Researcher: The target is a bacterial carboxymuconolactone decarboxylase protein: MNAERYERGARMLAAVDGVAGLEVVETLAKSFPDFARYVVEFPFGDIYTREGLGLRERELATVAALCALGNALSQLRVHVHAALHVGCKPGEVVEVVMQMAVYAGFPAALNGLSVVREVFAETGIQLPLD

The starting nanobody, numbered sequentially along its chain, is: EVQLVESGGGLVQPGRSLTLSCAASGSTISGKSMGWYRQAPGKQRELVAAIYEDTTDYADSVKGRFTISRDNAKNSIYLQMNSLRPEDTALYYCARIGPYGGKPPYWGQGTQVTVSS

The predicted pose of the binder on its target:
Amino acid sequence: MNAERYERGARMLAAVDGVAGLEVVETLAKSFPDFARYVVEFPFGDIYTREGLGLRERELATVAALCALGNALSQLRVHVHAALHVGCKPGEVVEVVMQMAVYAGFPAALNGLSVVREVFAETGIQLPLD
Amino acid sequence: EVQLVESGGGLVQPGRSLTLSCAASGSTISGKSMGWYRQAPGKQRELVAAIYEDTTDYADSVKGRFTISRDNAKNSIYLQMNSLRPEDTALYYCARIGPYGGKPPYWGQGTQVTVSS
Repeated sequence: MNAERYERGARMLAAVDGVAGLEVVETLAKSFPDFARYVVEFPFGDIYTREGLGLRERELATVAALCALGNALSQLRVHVHAALHVGCKPGEVVEVVMQMAVYAGFPAALNGLSVVREVFAETGIQLPLD
Repeated sequence: EVQLVESGGGLVQPGRSLTLSCAASGSTISGKSMGWYRQAPGKQRELVAAIYEDTTDYADSVKGRFTISRDNAKNSIYLQMNSLRPEDTALYYCARIGPYGGKPPYWGQGTQVTVSS
């Protein structure tokens, strides 16, 4: 049921990333409509809807993975916003990124903290945290 | 240069209503995600309501009481706040909620809403 899969994914996308997530996908769809549909259906429709892990934990894991990749900083930015949107505390996001110094090295962690700083400024979160 | 100017805040008694307005200049808001945030003293800024085209979203704490709307011809967004409660007391900001990786988000200066007896 492709329509159900898409509808399920669109609801999850909005829950994870809000109306800004819908704008991102609609913008992508103007150029790459099939890929935009895949972004809605598989990550959000199939994976994120599974009960085995809550949205907070999924977004923290995603932040860790994107930070550690080191070359996905624009996607890291999206998921730092999403982590805050699903209720992760700013301190939890910072801790995840700092932890990547252990597993991906200081350059990746420093680049990730740079992204965190920018997103926190955009959302009105003051640094340093207590 | 993009500017967002909020207005309509004030002191009101619990149970009353206010309408906040946000006029944008320097860039059109058509086709963009826009929203209202609020920040109470000692708390972090939180998203209250957001709008993209015909789609709206609300924080659970205001759902059913607040309504966000837009008027593209006036390049403005609004927040109708009904059944106000003391916990709604905050500085309210109009904001561009950007598609990530695009232009940076923009904030207004804020308008104060105080709900007390």

Modeller: All the structures and outcomes here come from computational predictions of the interface, not from measurements.

Researcher: What do S33I and T55A do to the starting nanobody?

Modeller: They make it a far poorer predicted binder. The binder's Ser33, in CDR1, hydrogen bonds to the target's Glu23 through both backbone and side chain, while Thr55, in CDR2, rests against the target's Leu22. Isoleucine has no hydroxyl and alanine offers less packing surface, so either could contribute, but the variant cannot be placed reliably on the target.

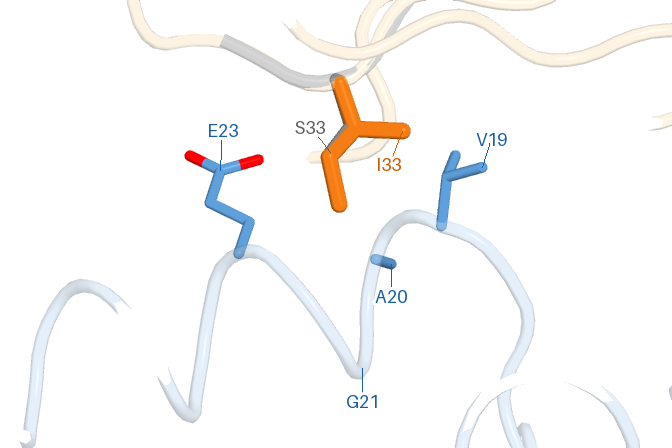
S33I overlaid on the earlier pose near target Val19, Ala20, Gly21 and Glu23, with the old side chain gray, the new one orange and target residues blue. Throughout, dashed lines are the polar contacts of just the one model drawn; a bond that most other predictions lack is treated as absent in the text.

Researcher: How about D57I with P99G?

Modeller: Predicted binding is greatly reduced, and no dependable pose emerges. Asp57 in CDR2 only grazes the target's Gly18, Val19 and His85, and Pro99 in CDR3 lies against its Glu23. Glycine may loosen that loop as well as removing the ring, while isoleucine puts a nonpolar group near a histidine.

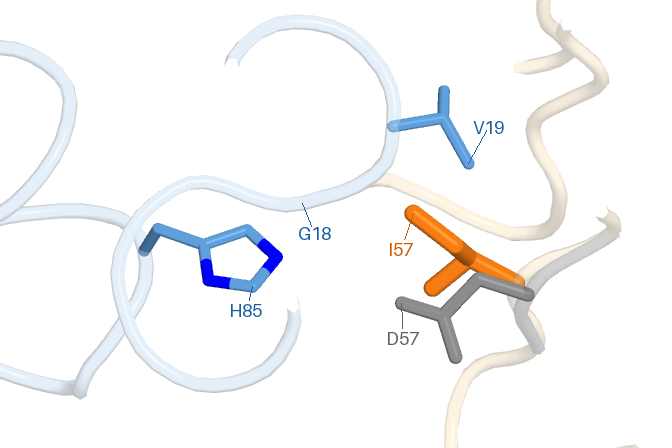
D57I superimposed on the earlier pose, beside target Gly18, Val19 and His85.

Researcher: And Y52W with E53L, both in CDR2?

Modeller: That pair is predicted to impair binding severely. The binder's Tyr52 lies across the target's Val19, Leu22, Glu23 and Glu26, hydrogen bonding to Glu26. Leucine would remove the like-charge pairing of binder Glu53 with that same glutamate, but tryptophan may be too bulky for the tyrosine's place. Without a trustworthy pose, that remains a guess.

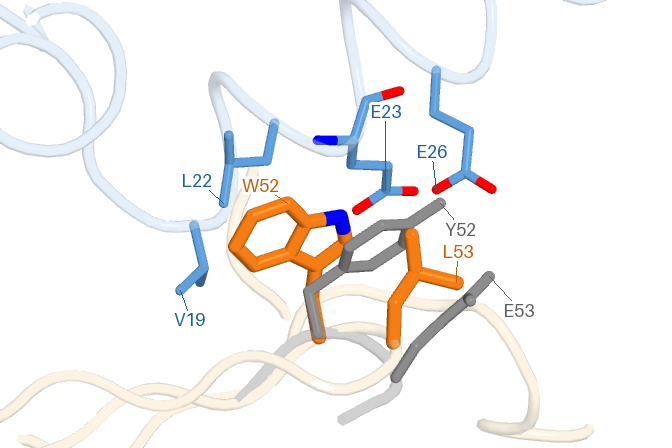
Y52W and E53L on the earlier pose, with target Val19, Leu22, Glu23 and Glu26.

Researcher: What does D57E do on its own?

Modeller: It gives a better predicted binder, which becomes the current lead. Where aspartate hardly reaches the target, glutamate hydrogen bonds to its His85 and to the backbone of its Val19. The charge is the same, so the extra methylene probably supplies the reach. Elsewhere, binder Ser33 gains a hydrogen bond to the Val19 backbone, and binder Tyr100 loses contact with target Val78.

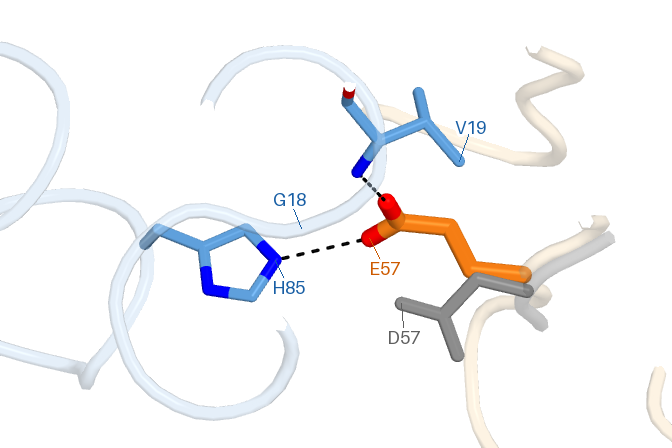
D57E with target Gly18, Val19 and His85.

Researcher: With Glu57 carried forward, what about Y52R and I97W?

Modeller: Predicted binding is sharply reduced, with no reliable placement of the nanobody. Arginine might seem suited to the target's Glu23 and Glu26, but it gives up the aromatic ring that covers target Val19 and Leu22. Ile97 in CDR3 only brushes the target's Val19 and Ala20, and there may be no room there for tryptophan.

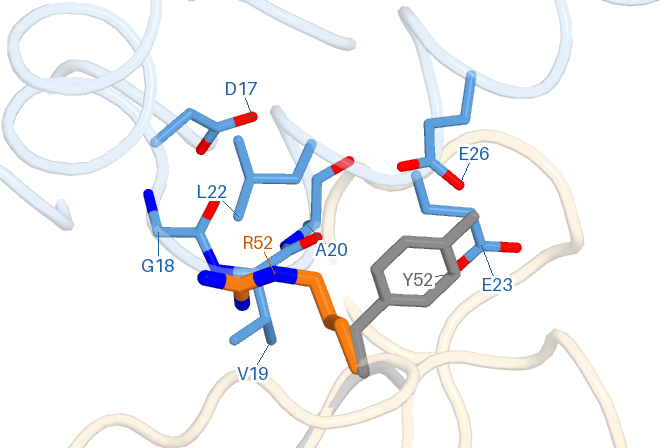
Y52R overlaid on the earlier pose, among target residues including Val19, Leu22, Glu23 and Glu26.

Researcher: Suppose those positions take Y52F and I97V.

Modeller: Predicted binding is essentially unchanged, so the current lead stays. Phe52 packs against the same target residues as tyrosine but lacks the hydrogen bond to Glu26, and Val97 remains at the fringe of the interface. This suggests that the ring at position 52 matters more than its hydroxyl.

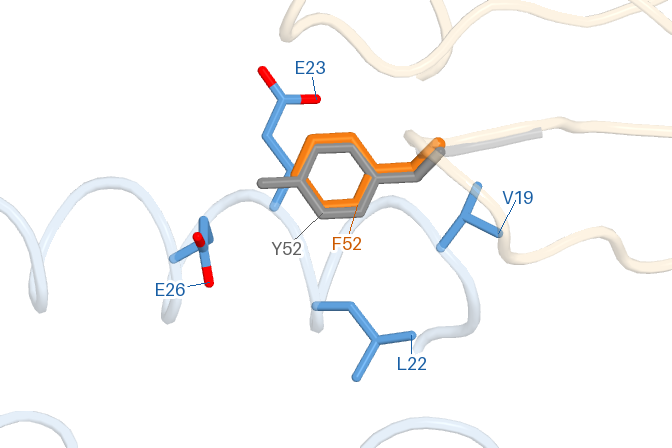
Y52F against target Val19, Leu22, Glu23 and Glu26.

Researcher: What happens with G98Y and G101H in CDR3?

Modeller: This design is a poorer predicted binder. The backbone hydrogen bond from binder Gly101 to target Glu122 disappears, and both new side chains merely skim the target's Arg77 and Glu122. Gly98 makes little contact to begin with. Binder Glu57 and Pro99 pick up packing on target Gly18 and Val24 respectively, which apparently does not compensate.

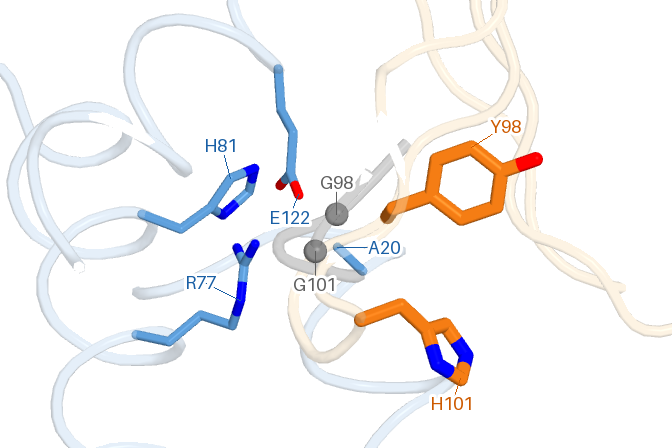
G101H and G98Y near target Ala20, Arg77, His81 and Glu122.

Researcher: And T55I alone?

Modeller: Predicted binding stays about the same, and the substitution is not kept. Threonine touches the target's Val19 and Leu22, isoleucine only Leu22. Binder Ser33 trades its hydrogen bond to Val19 for packing on target Ala20, and binder Tyr100 regains target Val78, so gains and losses seem to cancel.

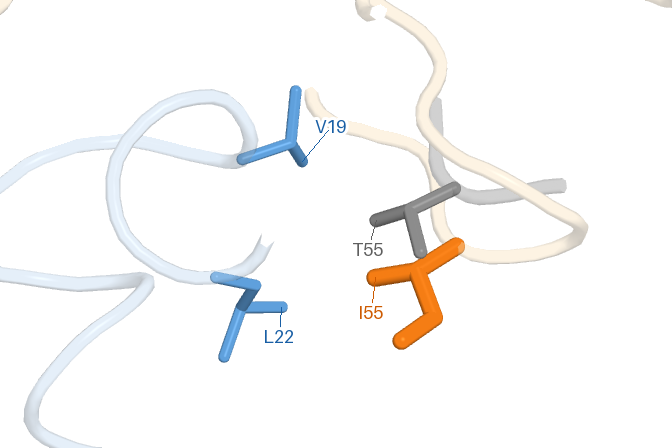
T55I beside target Val19 and Leu22.

Researcher: What about T55I together with G102Q in CDR3?

Modeller: Predicted binding is greatly improved, making this the current lead. The nanobody shifts, and residue 55 leaves the target's Val19 and Leu22 for Ala10, a nonpolar partner suited to isoleucine. Binder Ser33 and Pro99 now pack against target Ala20, and Pro99 also meets Val24. Ser33 gives up its bond to Val19, and framework Trp107 leaves target Thr123.

Since T55I alone makes no difference, G102Q appears to matter, at least alongside it. Yet neither glycine nor glutamine at 102 holds a lasting contact with the target, so the contacts do not explain its role.

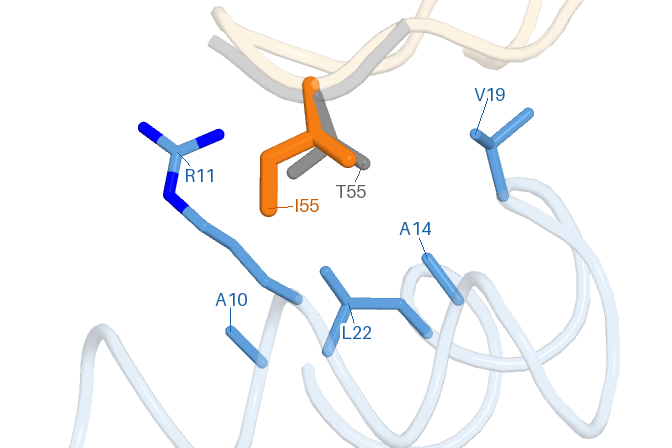
T55I with the old binder laid onto the new pose, near target Ala10, Arg11, Ala14, Val19 and Leu22.

Researcher: Building on Ile55, Glu57 and Gln102, how do A50D and Y52S fare?

Modeller: They yield a much poorer predicted binder, whose position on the target is uncertain. Serine is too small to replace the tyrosine's coverage of the target helix. Binder Ala50 is in faint contact with target Val19, and aspartate would bring a charge next to that hydrophobic side chain. Either could be costly.

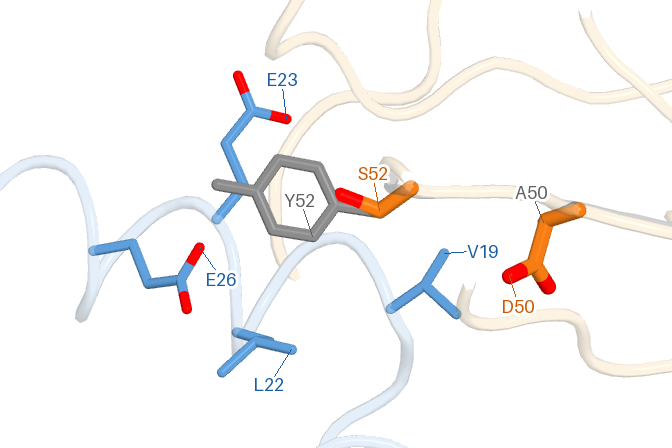
Y52S and A50D on the earlier pose, with target Val19, Leu22, Glu23 and Glu26.

Researcher: What about S33N and Y100H?

Modeller: Together they are predicted to impair binding heavily, leaving no credible pose. In the current lead, Tyr100 nestles among the target's Asp17, Gly21, Val24, Val78 and His81, and the smaller, more polar histidine may fill that site poorly. Asparagine can hydrogen bond, but may not fit where Ser33 meets target Ala20 and Glu23.

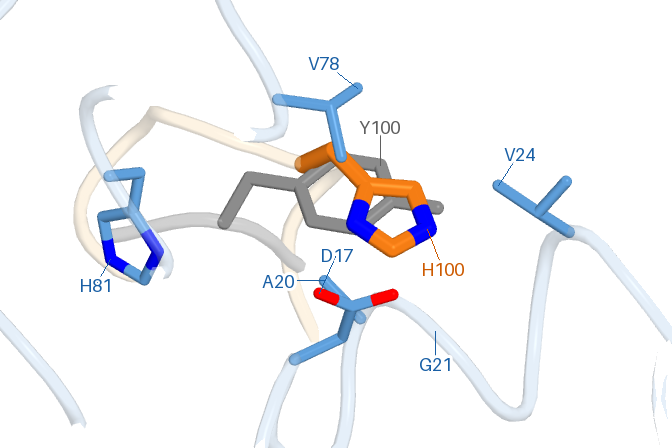
Y100H among target Asp17, Ala20, Gly21, Val24, Val78 and His81.

Researcher: And E53K with I97V?

Modeller: This design is a better predicted binder and takes over as the current lead. Binder Glu53 sits near the target's Glu26, negative against negative, whereas Lys53 forms a salt bridge with it. Residue 97 just grazes target Ala20 before and after. The charge reversal is therefore the likelier cause, although no design tests it alone.

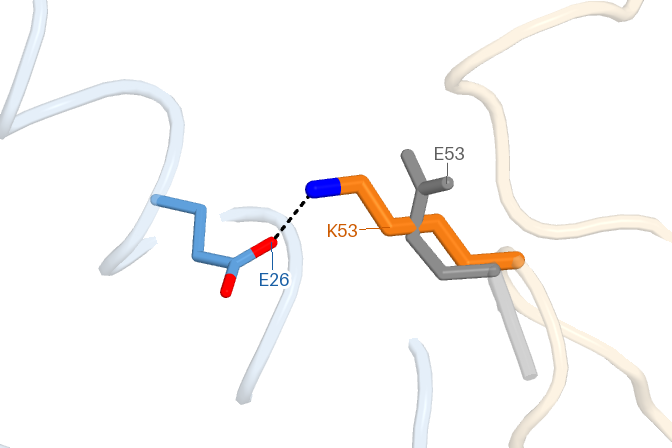
E53K next to target Glu26.

Researcher: Keeping Lys53 and Val97, what do E57R and R96G do?

Modeller: Predicted binding is drastically reduced, and the complex cannot be modelled with confidence. Glycine removes the salt bridge from CDR3's Arg96 to the target's Glu23. At 57, arginine's side chain donates hydrogen bonds where glutamate accepts them, so it probably cannot reproduce the links to target His85 and the Val19 backbone. The two effects cannot be separated.

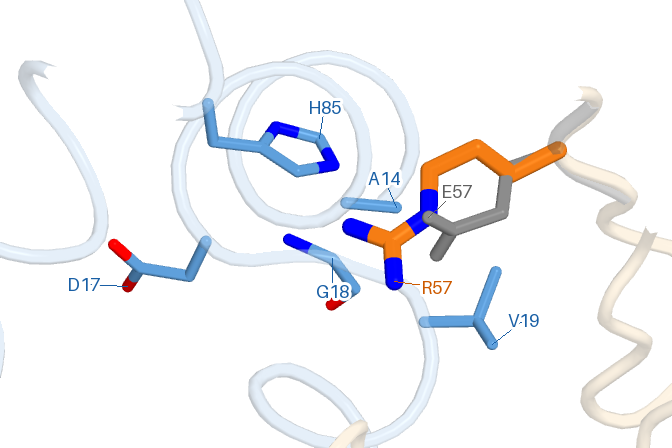
E57R superimposed on the earlier pose, near target Ala14, Asp17, Gly18, Val19 and His85.

Researcher: How does Y52W behave by itself?

Modeller: It is predicted to impair binding. Tryptophan covers the same target residues but loses the hydrogen bond to Glu26. Phenylalanine loses it too without evident cost, so bulk is the more plausible problem. Other contacts rearrange: binder Ile55 moves from target Ala10 to Leu22, and binder Pro99 and Tyr100 let go of target Ala20 and Gly21. New hydrogen bonds to the target's His81 and Gly124 do not seem to offset this.

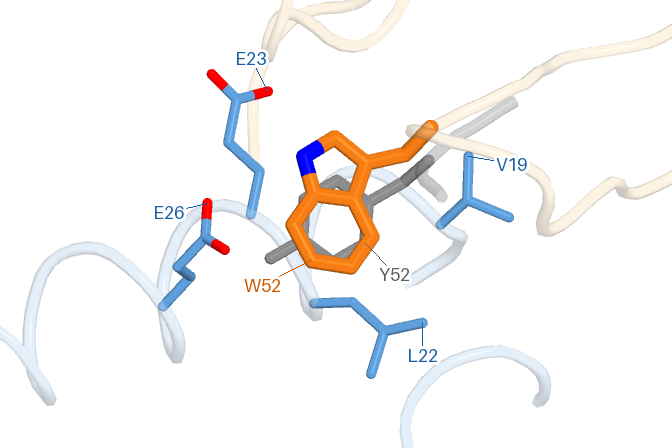
Y52W against target Val19, Leu22, Glu23 and Glu26.

Researcher: What about V97L and P99N?

Modeller: The result is a far poorer predicted binder. Leu97 now packs against the target's Ala20, but Asn99 loses the proline's contact with that residue, keeping Val24. Binder Tyr100 stops packing on target Gly21 and His81, though its backbone bonds to His81, and Ile55 again swaps target Ala10 for Leu22. Proline's rigid, nonpolar ring may help seat Tyr100, or the larger leucine may displace the loop.

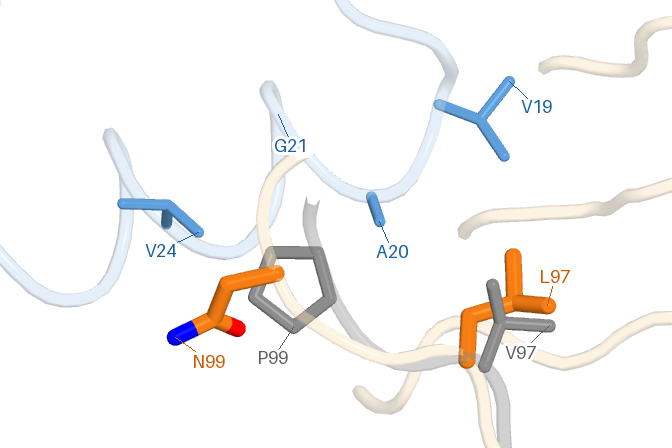
P99N and V97L beside target Val19, Ala20, Gly21 and Val24.

Researcher: And S33I combined with Y100E?

Modeller: Predicted binding is greatly reduced, with no convincing pose. Isoleucine removes the hydroxyl that bonds to target Glu23. Glutamate replaces a well-packed ring with a negative charge near the target's Asp17, which would be expected to repel it.

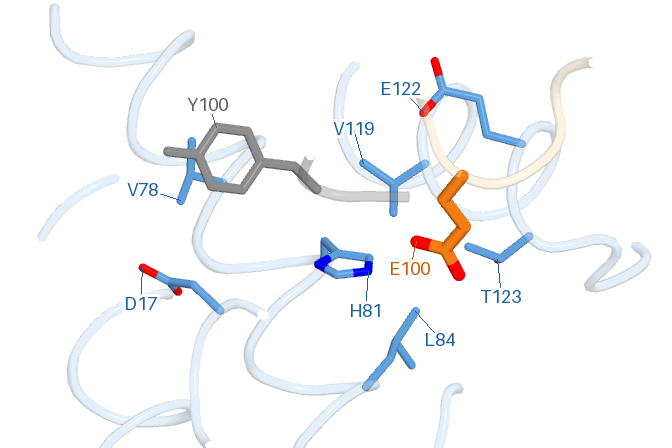
Y100E on the earlier pose, among target residues including Asp17, Val78, His81 and Glu122.

Researcher: What does G101S do?

Modeller: It makes a poorer predicted binder. In the current lead, the Gly101 backbone hydrogen bonds to target His81. Serine instead touches target Ser74, and the nanobody shifts. Framework Gln44 and Arg45 gain contacts with target Ile125 and Thr123, but Pro99 loses target Ala20 and Val24, and Ile55 exchanges Ala10 for Leu22. As in the design with histidine here, a side chain seems to disturb how the loop sits.

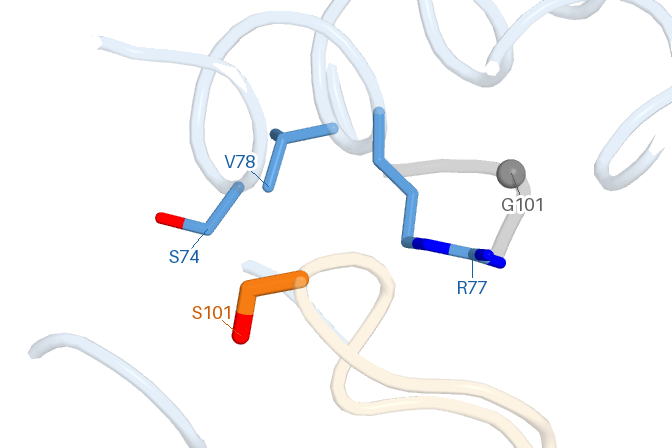
G101S with the old binder laid onto the new pose, near target Ser74, Arg77 and Val78.

Researcher: Which design ranks highest overall?

Modeller: The one carrying E53K, T55I, D57E, I97V and G102Q, a far better predicted binder than the start. Its sequence is: EVQLVESGGGLVQPGRSLTLSCAASGSTISGKSMGWYRQAPGKQRELVAAIYKDITEYADSVKGRFTISRDNAKNSIYLQMNSLRPEDTALYYCARVGPYGQKPPYWGQGTQVTVSS

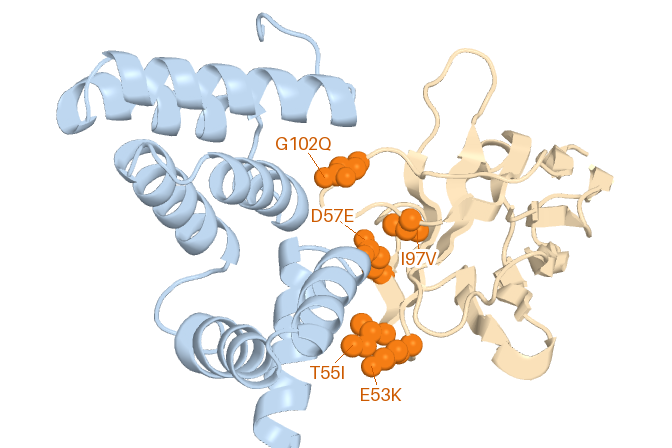
The whole final complex, with the target pale blue, the binder pale orange and side chains that differ from the start as orange spheres.

Researcher: So what does this target want from a binder?

Modeller: The predictions favor a binder that covers the target's helical stretch from Val19 to Glu26 and complements its acids. That means positive side chains at binder positions 96 and 53, facing target Glu23 and Glu26, and a small hydrogen-bonding serine at 33. Position 52 suits a ring the size of tyrosine or phenylalanine, and 57 suits glutamate, long enough to reach target His85 and the Val19 backbone.

In CDR3, they favor Pro99 against target Ala20 and Val24, the Tyr100 ring among target Asp17, Val78 and His81, and glycine at 101. Ile55 and Gln102 are favored together, for reasons the contacts only partly show.

They disfavor tryptophan at 52 and side chains at 101. Designs that put acids near the target's acids, enlarge Ser33, or give up Arg96, Pro99 or either aromatic ring also rank lower, though that evidence comes from paired substitutions and is less certain for any one position.